# A nanobody against the helical face of a DUF4325 protein

The binder covers two helices and the adjoining strand of its target, a DUF4325 domain-containing protein from Methanobrevibacter. This surface mixes aliphatic side chains, aromatic rings and acidic groups.

Target sequence: MKTIIIKDLINHSLESNFAAYELFDVINQCPEEDIIIDFTDVTFISRSFAQAYFSKKIKCGKNINEINLSGEAKDFFNTIRRNFE

Starting nanobody (VHH, 124 residues): DVQLVESGGGLVQPGGSLRLSCAASGFTSSIKAMGWFRQAPGKEREFIGAIYIKVDLTYYAVSEKGRFTISRDNSKNTLYLQMNSLRPEDTAVYYCAASELFAFRYLREEEKYWGQGTLVTVSS

All structures and binding outcomes here come from computation, not measurement. Numbering is sequential along each chain and follows no antibody scheme. Every target residue named has a number below 30, and every binder residue a number above it.

Initially, the binder's CDR2 lies against target K2, D8, L9, E22, D25, V26 and Q29. Its CDR3 follows the target helix from F18 to D25 and reaches across to L9 and I10. Each variant is built on, and compared with, the best design so far, called the reference.

## The CDR3 helix contact and the CDR1 edge

How does binding shift, if at all, with Y106H?

Prediction: It shifts downward. Binder Y106 rests against target F18, Y21 and E22 and hydrogen-bonds to D25. The shorter histidine keeps F18 and E22 but loses Y21 and D25, although those losses alone need not explain the decline.

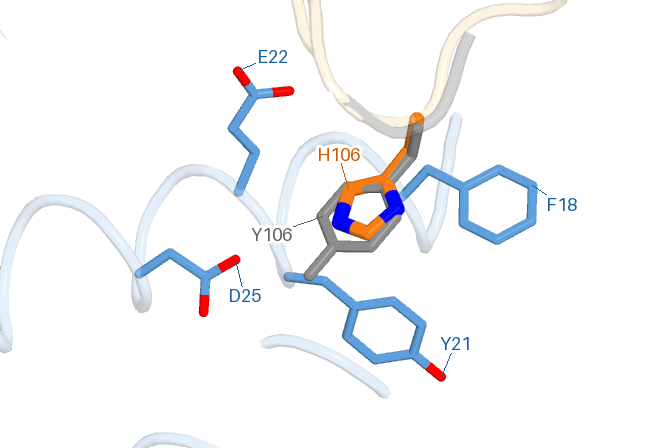
Y106H beside target F18, Y21, E22 and D25, with the old side chain gray, the new one orange and target residues blue. Only one of the repeated predictions is pictured each time, with dashes for its possible hydrogen bonds; the text counts only contacts that most of the models share.

Does K32M damage the interface?

Prediction: No, binding likely holds. Binder K32, in CDR1, only grazes target L9 and I10, and methionine brushes these and D8 just as lightly. The hydrophobic side chain seems to find little to bury, and the reference keeps lysine.

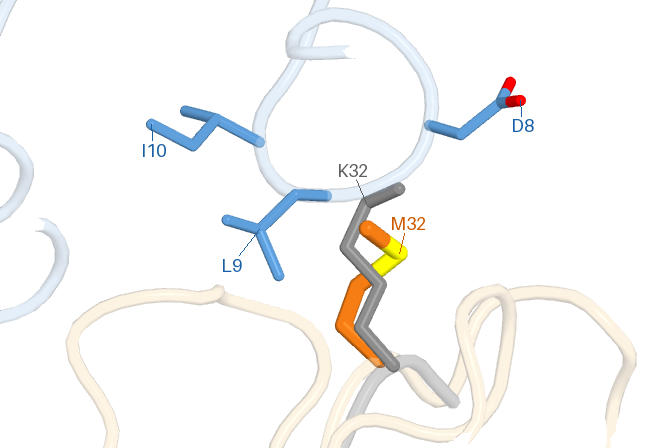
K32M beside target D8, L9 and I10.

## CDR2 and the aliphatic patch

How would you characterise the binding outcome of K54R+F102W?

Prediction: Greatly impaired binding. Binder K54 skims target D8, while F102 nestles among L9, I10, A19, E22 and L23. The variant cannot be placed reliably on the target. Tryptophan may be too bulky for this largely hydrophobic pocket, but its effect cannot be separated from that of K54R.

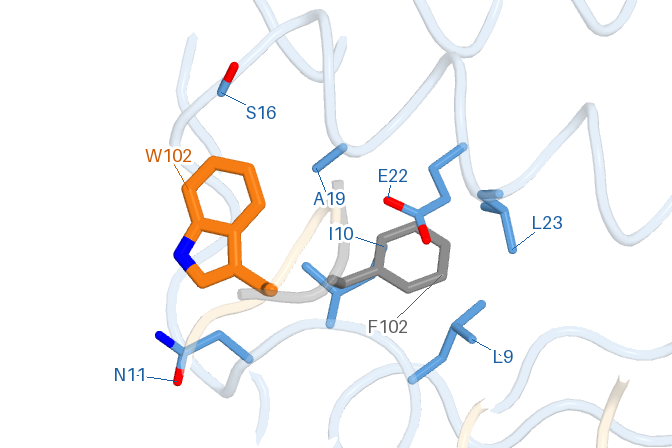
F102W among target L9, I10, A19, E22 and L23.

What does K54D+V55L do to affinity for the target?

Prediction: It reduces it. Binder V55 sits against target D8 and L9, whereas leucine meets I4 instead. D54 makes no lasting contact, and binder Y52 loses its packing against L9. Either poorer coverage of L9 or repulsion between the new aspartate and target D8 could contribute.

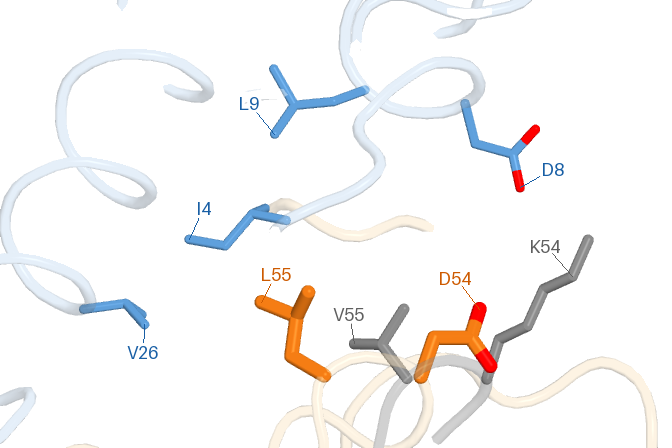
K54D+V55L beside target I4, D8, L9 and V26.

How does L57S rate as a modification to binding?

Prediction: Harmful, most likely. Binder L57 leans on K2 in the target's strand. With serine the binding geometry is uncertain, but a small polar group is plausibly a poor substitute against the hydrocarbon stem of lysine.

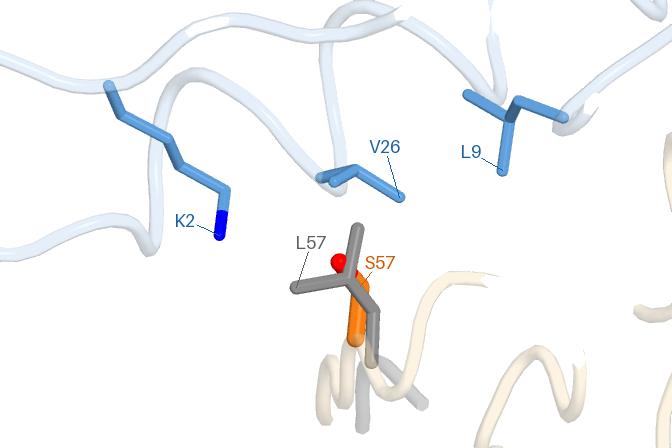
L57S beside target K2, L9 and V26.

Which way, if either, does K32E move binding?

Prediction: Downward. The binder's light touch on target L9 and I10 gives way to no persistent contact. Since neutral methionine is tolerated here, the cost probably comes from adding negative charge near target D8 more than from removing positive charge.

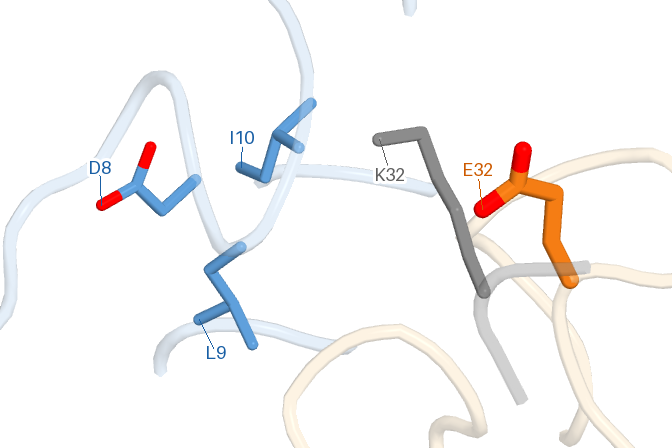
K32E beside target D8, L9 and I10.

## CDR3 along the acidic helix

Would Y106T harm the interface?

Prediction: No, binding likely stays about the same. Threonine gives up tyrosine's packing and its hydrogen bond to target D25, and only brushes F18 and E22. The contacts do not explain why this is tolerated when histidine is not. The starting design remains the reference.

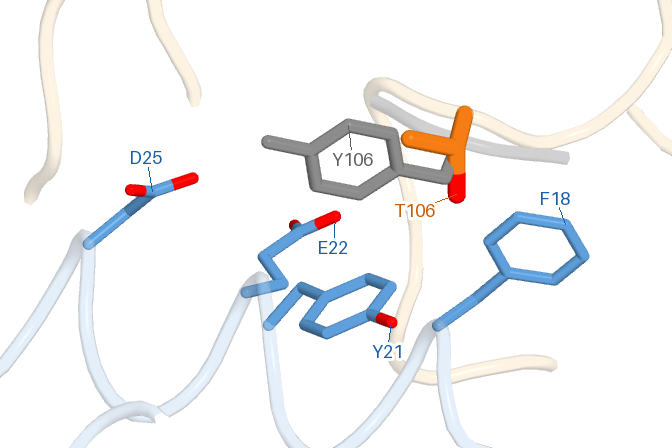
Y106T beside target F18, Y21, E22 and D25.

What binding outcome would you expect from A103Y?

Prediction: Improved binding. Binder A103 reaches only target F18, while tyrosine spreads over S16, F18, A19 and E22. Binder R105 also gains packing against E22. The ring probably helps by covering surface that a methyl group leaves open, and this variant becomes the reference.

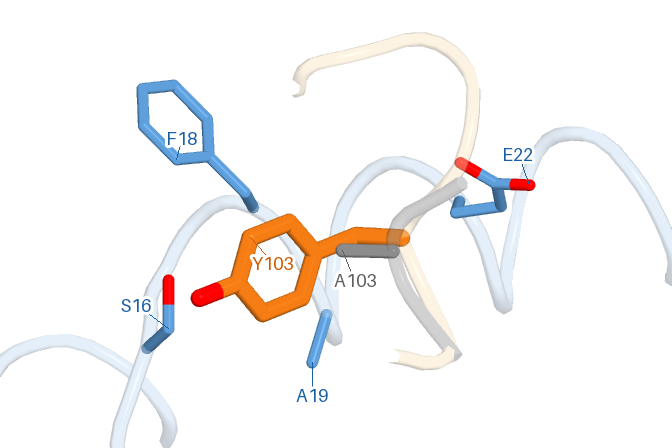
A103Y beside target S16, F18, A19 and E22.

What happens to affinity with K54A+F102V?

Prediction: It falls sharply. Both binder side chains shrink, one beside target D8 and the other in the pocket between L9, I10 and the acidic helix. No dependable model of the complex emerges, so the contacts cannot show which substitution is responsible.

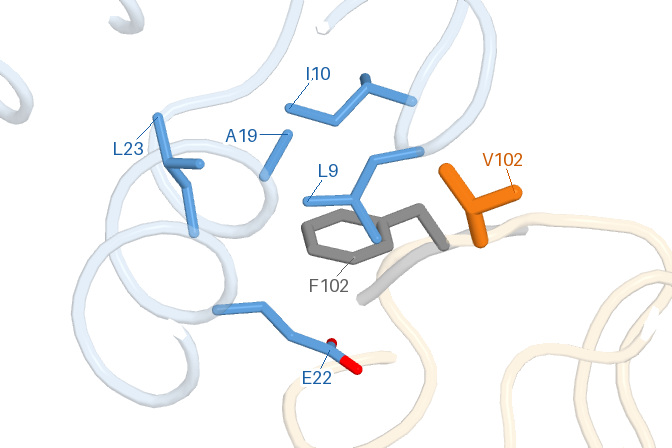
F102V among target L9, I10, A19, E22 and L23.

How would you rate Y106R for binding?

Prediction: Beneficial, most likely. Like tyrosine, arginine lies against target F18 and Y21, and it also forms salt bridges with E22 and D25. Elsewhere, binder K32 loses a hydrogen bond that the reference makes to the target I10 backbone. A long, flexible stem with a positive tip plausibly suits this aromatic and acidic surface. The reference now carries A103Y+Y106R.

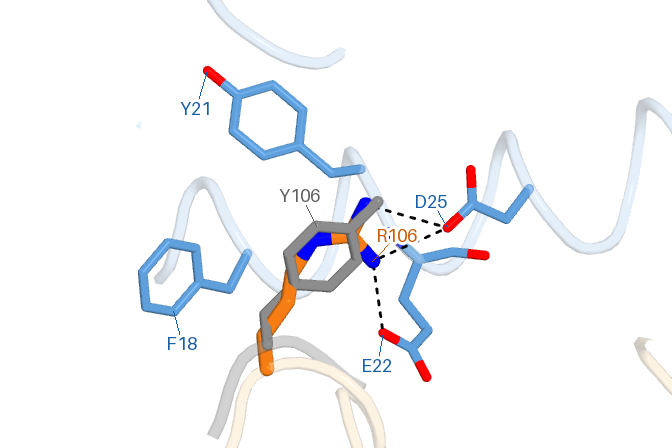
Y106R beside target F18, Y21, E22 and D25.

How does binding shift, if at all, with Y103P+R105F?

Prediction: It shifts upward. Proline keeps tyrosine's contacts with target F18, A19 and E22 but gives up S16. At binder position 105, phenylalanine replaces the salt bridge to D25 with packing, while retaining both packing and a backbone hydrogen bond with E22.

Nearby, binder R106 trades its E22 salt bridge for packing and a backbone hydrogen bond, and K32 regains its bond to the I10 backbone. Proline may stiffen the loop while phenylalanine covers the helix, but neither can be credited alone. Both join R106 in the new reference.

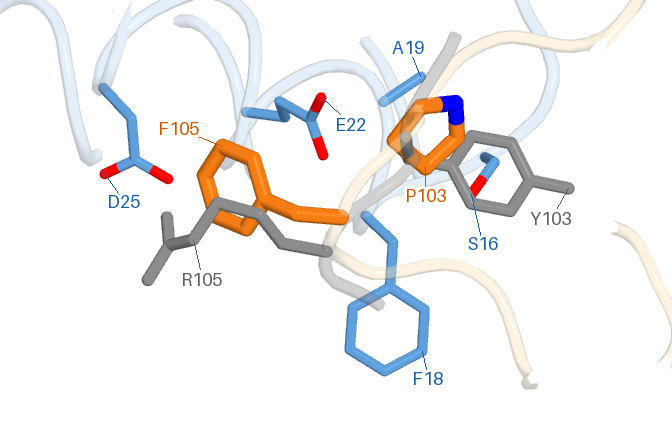
Y103P+R105F beside target S16, F18, A19, E22 and D25.

Does P103S damage the interface?

Prediction: Yes, binding likely suffers badly. Serine gains a hydrogen bond to the backbone of target A19 but loses proline's packing against F18, A19 and E22. The polar contact apparently cannot replace that nonpolar cover, and the loop may also become more flexible.

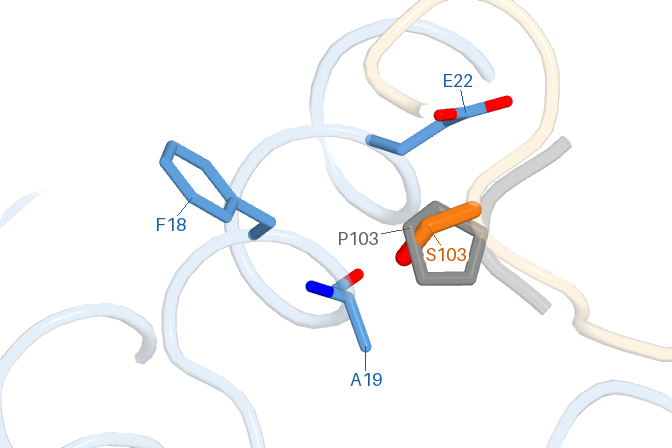
P103S beside target F18, A19 and E22.

How would you describe binding after R106Y?

Prediction: Impaired. Tyrosine still rests on target F18, Y21 and E22, but the salt bridge to D25 and the backbone hydrogen bond to E22 disappear. This agrees with the earlier preference for arginine over tyrosine, perhaps because a flexible chain lets the loop settle better.

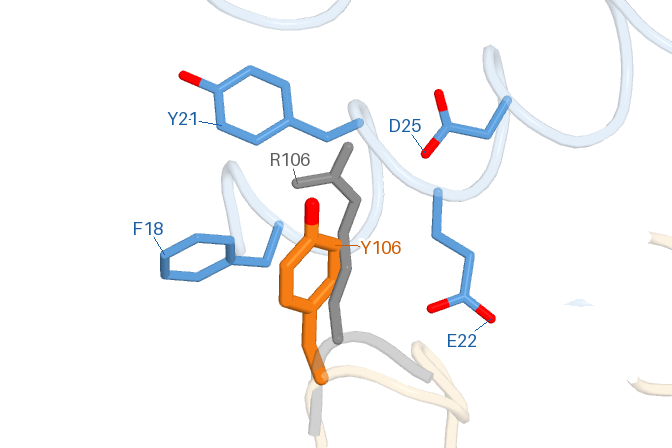
R106Y beside target F18, Y21, E22 and D25.

## The pocket and its CDR3 neighbours

What does F102Y+P103W do to affinity?

Prediction: It reduces it greatly. The pair adds a hydroxyl to the binder ring that sits by target L9, I10 and L23, and puts a bulky indole where proline meets F18 and A19. Burying a polar group or crowding the loop could each be costly, but there is no trustworthy bound structure to distinguish them.

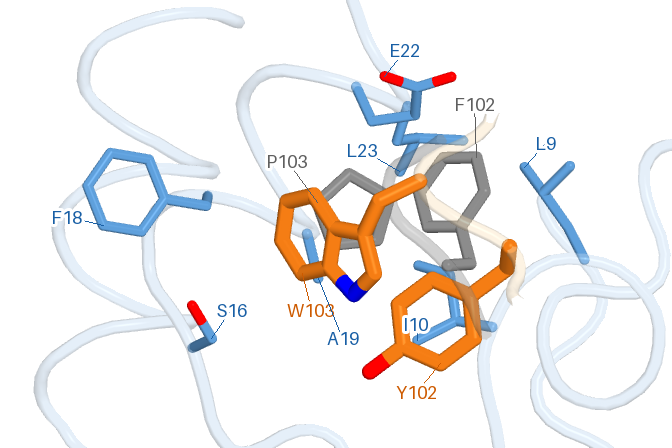
F102Y+P103W beside target L9, I10, F18, A19, E22 and L23.

How does R106L rate as a change to binding?

Prediction: Neutral, most likely. Leucine loses target Y21 and the D25 salt bridge but keeps the F18 and E22 packing and the backbone hydrogen bond to E22. The charge therefore seems dispensable in this loop. The backbone bond, which tyrosine lacks, may matter more. The reference retains arginine.

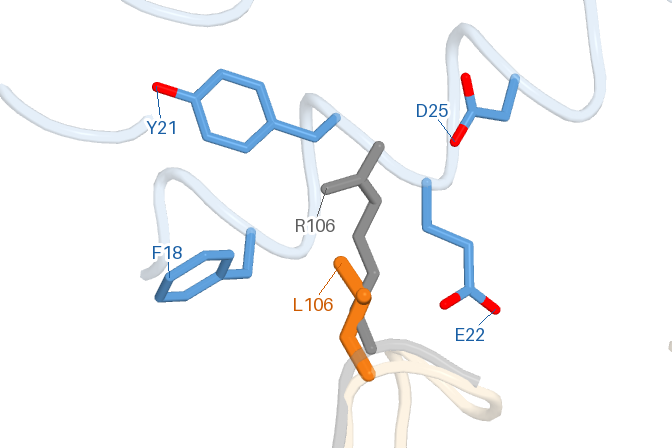
R106L beside target F18, Y21, E22 and D25.

Does binding shift with F102V alone?

Prediction: Not appreciably. Valine holds on to target L9 and I10 but no longer reaches A19, E22 or L23. Binder K32 gains packing against I10 and moves its hydrogen bond from the I10 backbone to that of K7, which may compensate. The steep decline with K54A+F102V could thus reflect K54A or the different CDR3 around it. F102 stays in the reference.

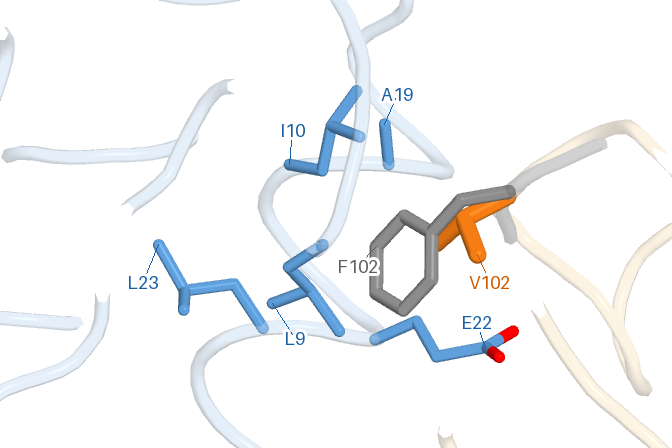
F102V among target L9, I10, A19, E22 and L23.

Would P103F+F105R harm the interface?

Prediction: Yes, binding likely suffers severely. Binder F103 adds target S16 to proline's contacts, and R105 recovers the D25 salt bridge but loses the packing that F105 provides. Binder R106 returns to a salt bridge with E22, giving up its packing and backbone hydrogen bond there. Added salt bridges seem not to make up for a poorer fit, although the cost cannot be assigned to either substitution.

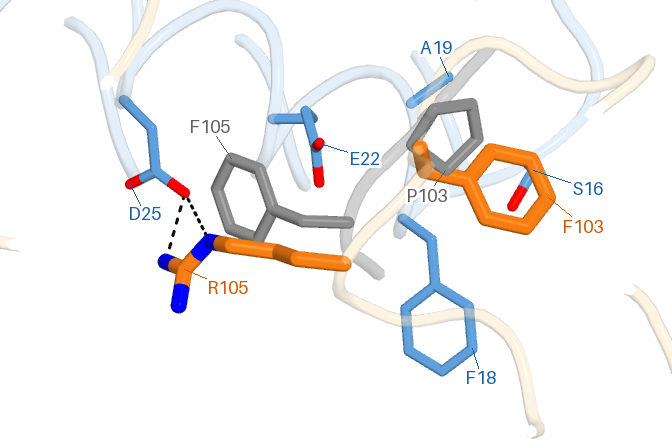
P103F+F105R beside target S16, F18, A19, E22 and D25.

How would you characterise the binding outcome of F104M?

Prediction: Impaired binding. Both binder residues make the same backbone hydrogen bond to target E22, so the contacts offer no explanation. The ring may help support the shape of the loop.

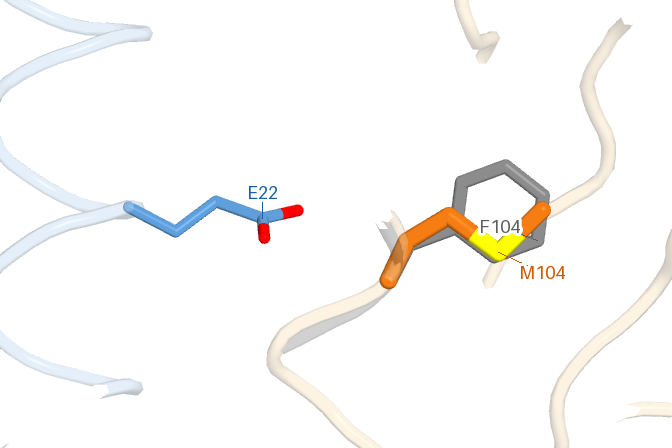
F104M beside target E22.

## The whole interface

The best design carries A103P+R105F+Y106R. It is predicted to bind far better than the starting nanobody, and its interface is modelled with confidence.

Final sequence: DVQLVESGGGLVQPGGSLRLSCAASGFTSSIKAMGWFRQAPGKEREFIGAIYIKVDLTYYAVSEKGRFTISRDNSKNTLYLQMNSLRPEDTAVYYCAASELFPFFRLREEEKYWGQGTLVTVSS

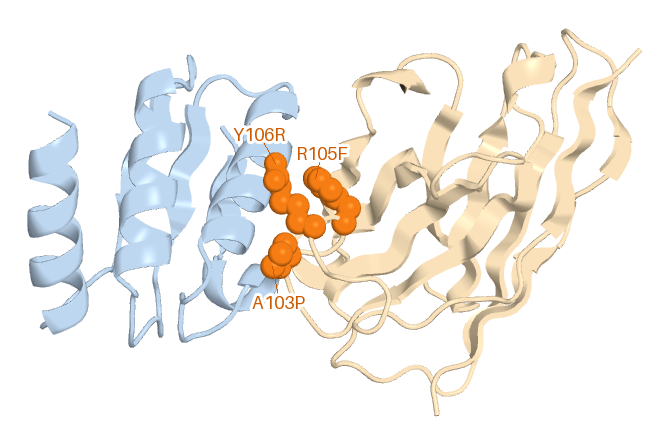
The final complex, with the target pale blue, the binder pale orange and the side chains of A103P+R105F+Y106R as orange spheres.

The predictions favor a CDR3 that fits closely around target E22, with backbone hydrogen bonds from binder positions 104, 105 and 106. Proline at 103 and phenylalanine at 105 are the best pairing tried, together covering target F18, A19, E22 and D25. Arginine or leucine at 106 suits the surface by target F18. Position 102 favors a nonpolar side chain against target L9 and I10, with phenylalanine or valine serving in the final loop, and 104 prefers phenylalanine to methionine.

Outside CDR3, the models favor keeping L57 against the target's strand and the K54 and V55 pair near target D8. Binder Y52, Y59 and Y60 also contact the acidic helix, though no variant tests them.

The substitutions predicted to be worth avoiding are serine at 57 or 103, glutamate at 32, and histidine or a return to tyrosine at 106. Larger rings at 102 and replacements of K54 also call for caution, although each appears only alongside another substitution.